Mutating a minibinder against a bacterial Aha1-like domain

The target is a bacterial protein containing an Activator of Hsp90 ATPase homologue 1/2-like C-terminal domain.

Target sequence: MRAFGVHWNRQLRKREAMIDIQRELAEAHRQVTADPGGTVSVVITREYRAGQAGVWNALTDPERLRRWFLPISGDLRVGGSFQLEGNAGGEIRRCERPELLEVTYGGPTSVVRVRLRATGEERTELVLEHTVPVELAGSPAGSLYVGPGWDGAFLTLGQYFAGTLPEDPFAAAATLEGQEFSKRSVQLWVAAATGTATLEEIAAAAEAALGQYAPDLS

The starting binder, 69 residues long: MTEKEREGLKEFKEILKEVAKKNKDATPKQLEEELFKEFKEKGNTDPETIEFLRERVPEIFQIFYLPYR

Predicted starting complex, target first:
Amino acid sequence: MRAFGVHWNRQLRKREAMIDIQRELAEAHRQVTADPGGTVSVVITREYRAGQAGVWNALTDPERLRRWFLPISGDLRVGGSFQLEGNAGGEIRRCERPELLEVTYGGPTSVVRVRLRATGEERTELVLEHTVPVELAGSPAGSLYVGPGWDGAFLTLGQYFAGTLPEDPFAAAATLEGQEFSKRSVQLWVAAATGTATLEEIAAAAEAALGQYAPDLS
Amino acid sequence: MTEKEREGLKEFKEILKEVAKKNKDATPKQLEEELFKEFKEKGNTDPETIEFLRERVPEIFQIFYLPYR
Repeated sequence: MRAFGVHWNRQLRKREAMIDIQRELAEAHRQVTADPGGTVSVVITREYRAGQAGVWNALTDPERLRRWFLPISGDLRVGGSFQLEGNAGGEIRRCERPELLEVTYGGPTSVVRVRLRATGEERTELVLEHTVPVELAGSPAGSLYVGPGWDGAFLTLGQYFAGTLPEDPFAAAATLEGQEFSKRSVQLWVAAATGTATLEEIAAAAEAALGQYAPDLS
Repeated sequence: MTEKEREGLKEFKEILKEVAKKNKDATPKQLEEELFKEFKEKGNTDPETIEFLRERVPEIFQIFYLPYR
């Protein structure tokens, strides 16, 4: 029956276009570190199939950022300021090509640090640490608002290197598939945050994060 | 952080969630303006609490609204 064959091929094409959520999220290791009287940090470690210079340029070149992340403007040098379109602005504190970038991100007490290390030919380890005051986060469970956003950004960076970047990454993130990715990401951040805050704090933050990142699934 | 500021921050975060849903196309600046309007309309008029929050809008937005958009 030709109708069955056509239907089967359509299902195969849909599966091949879908994100392998478990595999993509397994590319990263997640950690929440906290000083209850001070700061909380989200830490993401993952590897990319790209050379260190290529990863560095993806993080620092405005034309590349526009494609996979956000358009950026400003005085893009150490001591200068940057603005991501419709998102965070900040100050560039350190820029040690090709291995270390440190910026303030949203305000002077919100700090993002990215470190790169070549791990092989066309293989690069990326470590991102985003640190904020515990008082503003409410508790270390506030990491649950922040971590899934970085998982989403680093999914699209991987797609950028693989040549599979969607035409509109933000629209892709809003689809039910994109929301399933985010829901699973929140679950992994719950695991990472366990032990840093009470179970009640973590459960409340997880519910709120799901409402933000996966509103159509709850 | 004073107790007033802590309580104000808690309510501010709840209002931010609702204001953001209602204003999906707002710029961060427009969202900030609407957020303080709603905050004050709900009776939150203490000048020191308002100043505390206004100085920290960039961090608050980055944590609770703009992690990746």

The binder meets the target mainly through its third helix. Binder P58, E59 and Q62 lie along the target loop running from Y105 to T109, with E59 hydrogen-bonded to T109. Binder I63 and F64 cover a hydrophobic patch around target L136 and A137, while L66 and P67 reach target N87 and Y213. From the binder's other end, M1 and L9 touch target E135 and L136.

All structures and outcomes here are computed predictions, untested by experiment. Each candidate is compared with the parent sequence, the best design up to that point.

1. P67Y replaces a proline in the binder's third helix that rests on target Y213. The likely result is a large loss in predicted affinity, and the mutation is dropped. No reliable bound structure emerges. Tyrosine may be too bulky here, or proline may help shape the end of the helix.

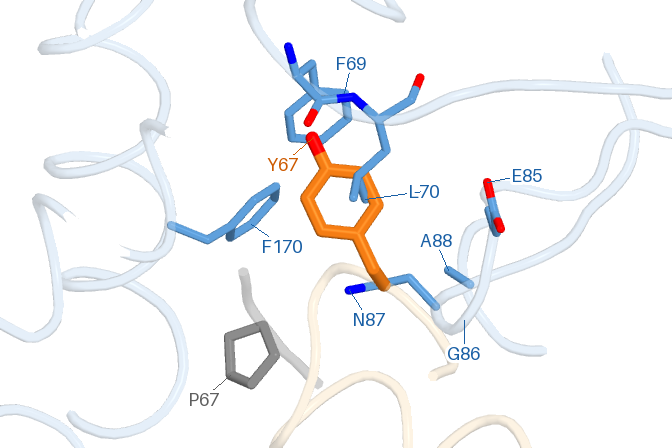
P67Y laid onto the parent's pose near target N87, A88 and F170, with the old side chain gray, the new one orange and target residues blue. These views use one predicted model apiece and draw its polar contacts as dashes; the text counts only contacts that most of the models share.

2. K10E reverses a charge in the first helix, where the lysine has no lasting contact with the target. All told, the variant is predicted to bind more strongly, and it becomes the parent sequence. The glutamate also stays clear of the target, and binder P58 eases away from target G106. The contacts do not explain the gain.

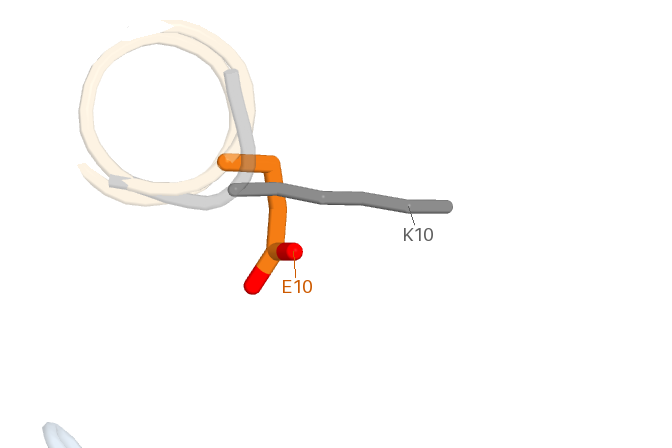
K10E, with no target residue close enough to be drawn.

3. L66V shortens a third-helix leucine lying against target N87 and A88. Its predicted effect is to weaken binding greatly, so leucine stays. The complex can no longer be modelled with confidence. Valine has less reach and branches at its β carbon, which suits helices poorly; either could be responsible.

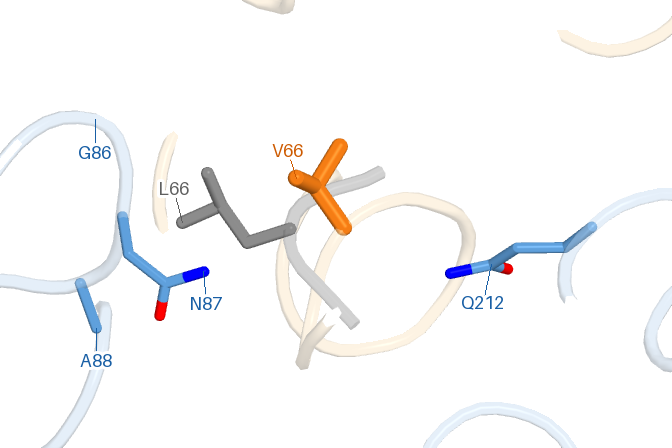
L66V near target G86, N87 and A88.

4. L9R puts a charged side chain in place of a first-helix leucine that touches target L136. Predicted affinity falls sharply, and the parent is kept. The binder finds no convincing placement. Arginine probably disrupts a nonpolar contact between leucines, where its charge would be costly to bury.

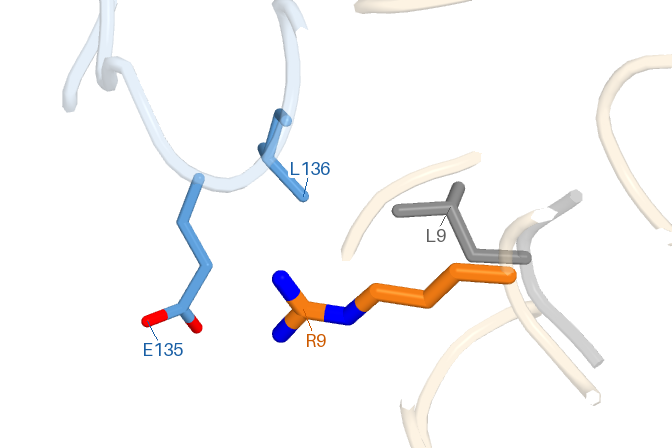
L9R laid onto the parent's pose beside target E135 and L136.

5. P58G removes a third-helix proline that only grazes target G106 and G107. The prediction reads as a gain in affinity, and G58 joins E10 in the parent sequence. Glycine touches the same residues just as lightly, but binder E59 now reaches target S110, while Q62 leaves target H130. A freer backbone may let E59 settle against the target loop.

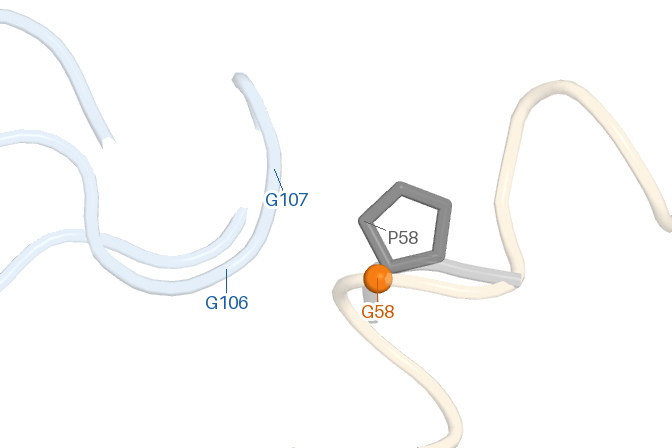
P58G beside target G106 and G107.

6. I63V trims a methylene from the third-helix isoleucine seated among target V132, L136, A137 and Y145. Overall, the variant is expected to bind far more weakly, and it is set aside. No dependable pose is found. So small a change having so large an effect suggests that isoleucine closely fits this hydrophobic patch.

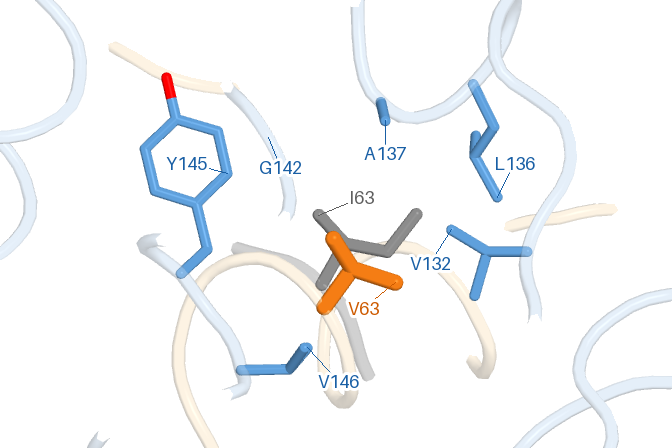
I63V among target V132, L136, A137 and Y145.

7. F52K exchanges a third-helix phenylalanine, which just brushes target L136, for lysine. The change greatly weakens predicted binding and is discarded. The binder's position on the target becomes uncertain. The slight original contact hardly accounts for this, so the ring may also support the binder's own hydrophobic core.

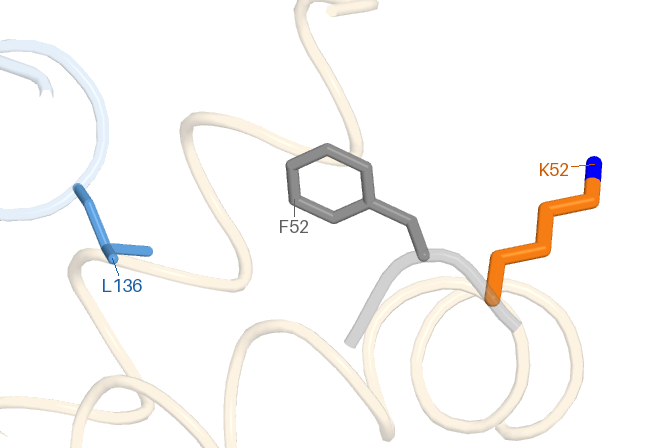
F52K near target L136.

8. L66F enlarges the leucine that now contacts target N87. Predicted affinity stays about level, and the parent keeps leucine. The phenylalanine only skims N87, and binder I63 and P67 lose contact with target Y145. Together with L66V, this suggests that the position accepts a longer hydrophobic side chain more readily than a short, β-branched one.

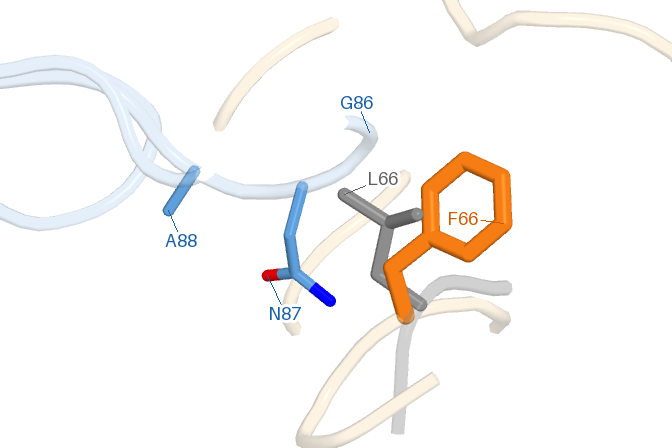
L66F near target G86, N87 and A88.

9. E59F replaces the third-helix glutamate that lies against target G107, T109, S110 and L136 and hydrogen-bonds to both the backbone and side chain of T109. The computed result points to a large loss in affinity, so glutamate is retained. No credible complex is obtained. A phenyl ring cannot accept those hydrogen bonds, which probably anchor the helix to the loop.

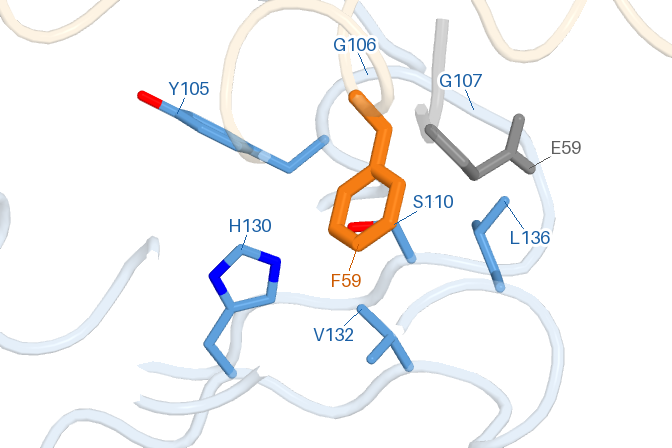
E59F near target G106, G107, S110 and L136.

10. F64Y adds a hydroxyl to the third-helix ring resting on target L136, A137 and Y145. On balance, the variant is predicted to bind more strongly, and Y64 is carried forward with E10 and G58. Tyrosine preserves those contacts and adds hydrogen bonds to the backbone of L136 and A137. These residues end a target helix, where backbone groups often lack partners, so the hydroxyl probably supplies one at no cost in packing.

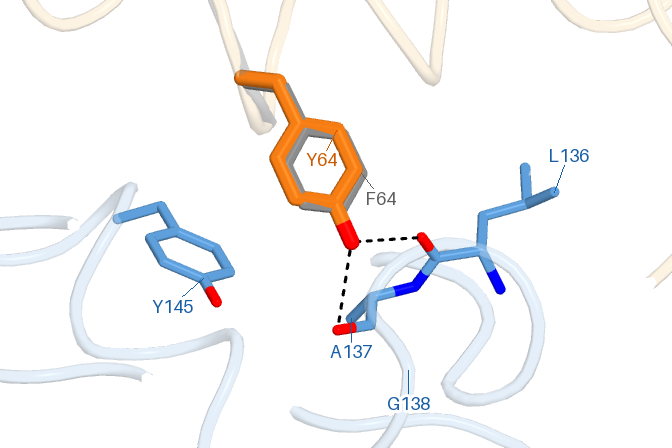
F64Y beside target L136, A137 and Y145.

11. Y64L replaces that tyrosine, which touches target L136, A137 and Y145 and makes the backbone hydrogen bonds, with leucine. The modelled effect is much weaker binding, and tyrosine stays. Leucine reaches only Y145, and the binder shifts. Binder E59 gains hydrogen bonds to the backbone of target G106 and S110, but R56, Q62 and L66 lose target L136, G106 and N87, respectively. The position seems to need a ring to span the patch, preferably one bearing a hydroxyl.

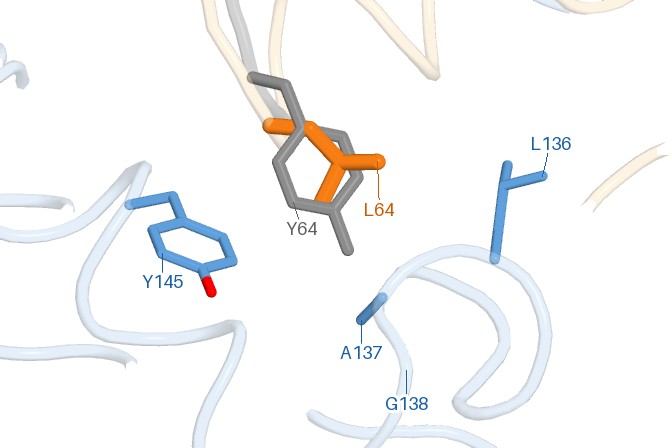
Y64L beside target L136, A137 and Y145.

12. R56Q shortens and neutralizes a third-helix arginine lying on target L136. Predicted affinity goes down, and the parent is unchanged. Glutamine still touches L136, and binder E59 gains a hydrogen bond to the backbone of target S110, but P67 loses target Y145 and V146. Arginine's length or charge may help seat the helix, though the local contacts do not show how.

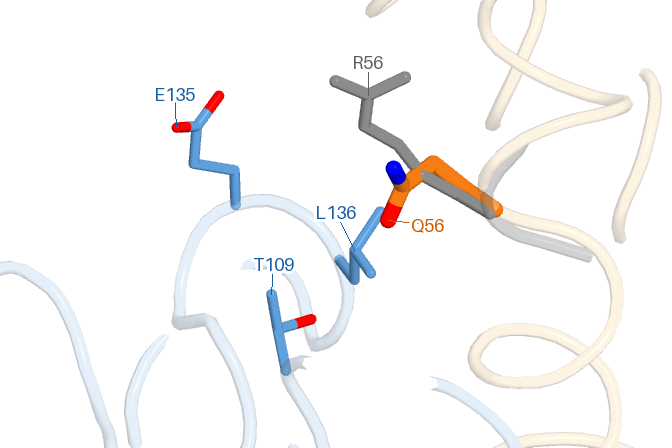
R56Q near target T109, E135 and L136.

13. Y68H substitutes a smaller ring for the tyrosine at the end of the third helix, against target Q212 and Y213. The prediction suggests no real difference in affinity, so tyrosine remains. Histidine keeps both contacts, although binder Q62 loses target G106. Either ring apparently serves at this edge of the interface.

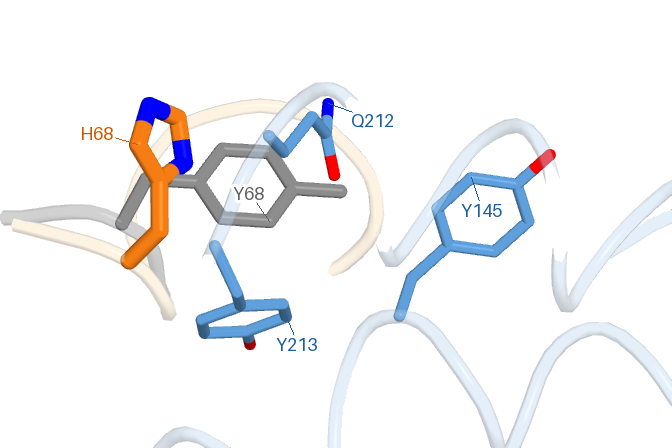
Y68H near target Y145, Q212 and Y213.

14. G58P restores proline where glycine lightly touches target G106 and G107, now with Y64 present. Taken as a whole, the variant is expected to bind far more weakly, and glycine is kept. Proline makes the same faint contacts, but binder E59 loses target S110 and P67 loses target V146. The S110 contact appears with glycine and disappears with proline, supporting the idea that this position acts through the backbone.

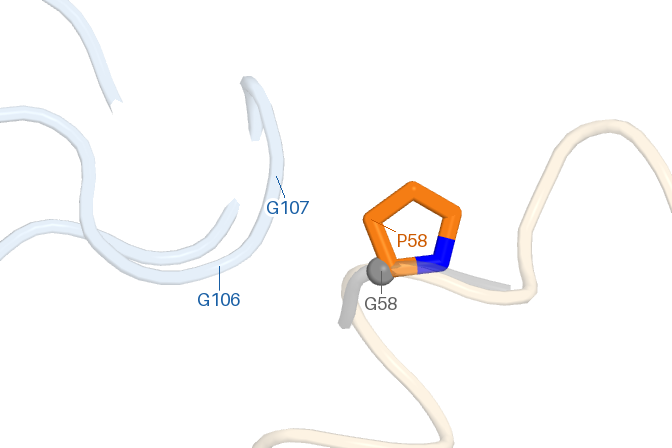
G58P beside target G106 and G107.

15. I63V is tried again in the parent carrying Y64, where isoleucine still contacts target V132, L136, A137 and Y145. It greatly weakens predicted binding and is not adopted. This time a pose is retained, with valine touching V132 and Y145 but missing L136 and A137. The shorter side chain probably leaves the patch underfilled.

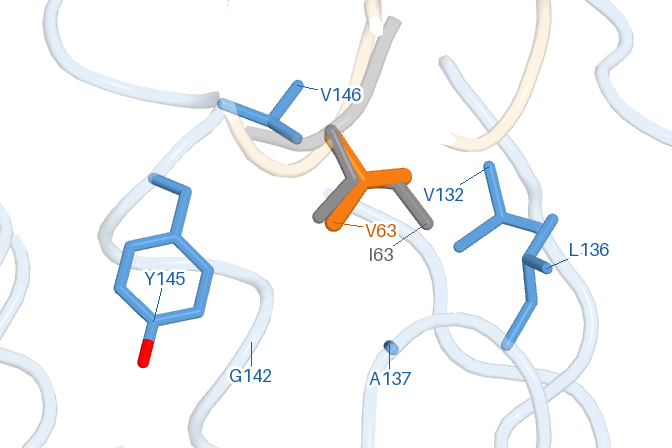
I63V among target V132, L136, A137 and Y145, in the binder carrying Y64.

The best design is K10E+P58G+F64Y. It is predicted to bind far better than the starting design, and its interface is modelled with confidence.

Final sequence: MTEKEREGLEEFKEILKEVAKKNKDATPKQLEEELFKEFKEKGNTDPETIEFLRERVGEIFQIYYLPYR

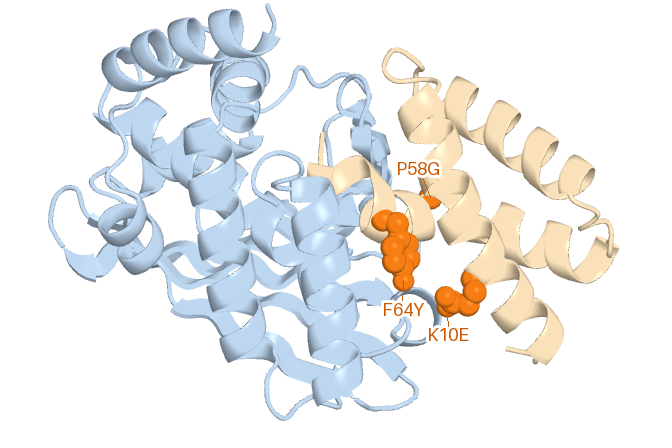
The final complex, with the target pale blue, the binder pale orange and the side chains changed by K10E+P58G+F64Y shown as orange spheres.

The predictions favor a binder that covers the hydrophobic patch at target V132, L136, A137 and Y145 while hydrogen-bonding to the neighboring loop. On the binder, this means isoleucine at 63 to fill the patch, tyrosine at 64 to pack on it and bond to its backbone, and glutamate at 59 to engage target T109, preceded by glycine at 58. Binder L9, F52 and R56 surround target L136, and P67 rests on target Y145 and V146. Glutamate is favored over lysine at 10, for reasons the contacts leave open.

There is some latitude at 66, which takes leucine or phenylalanine, and at 68, which takes tyrosine or histidine. The predictions disfavor smaller side chains at 63, 64 and 66, positive charge at 9 and 52, glutamine at 56, proline at 58, and bulky aromatic rings at 59 and 67.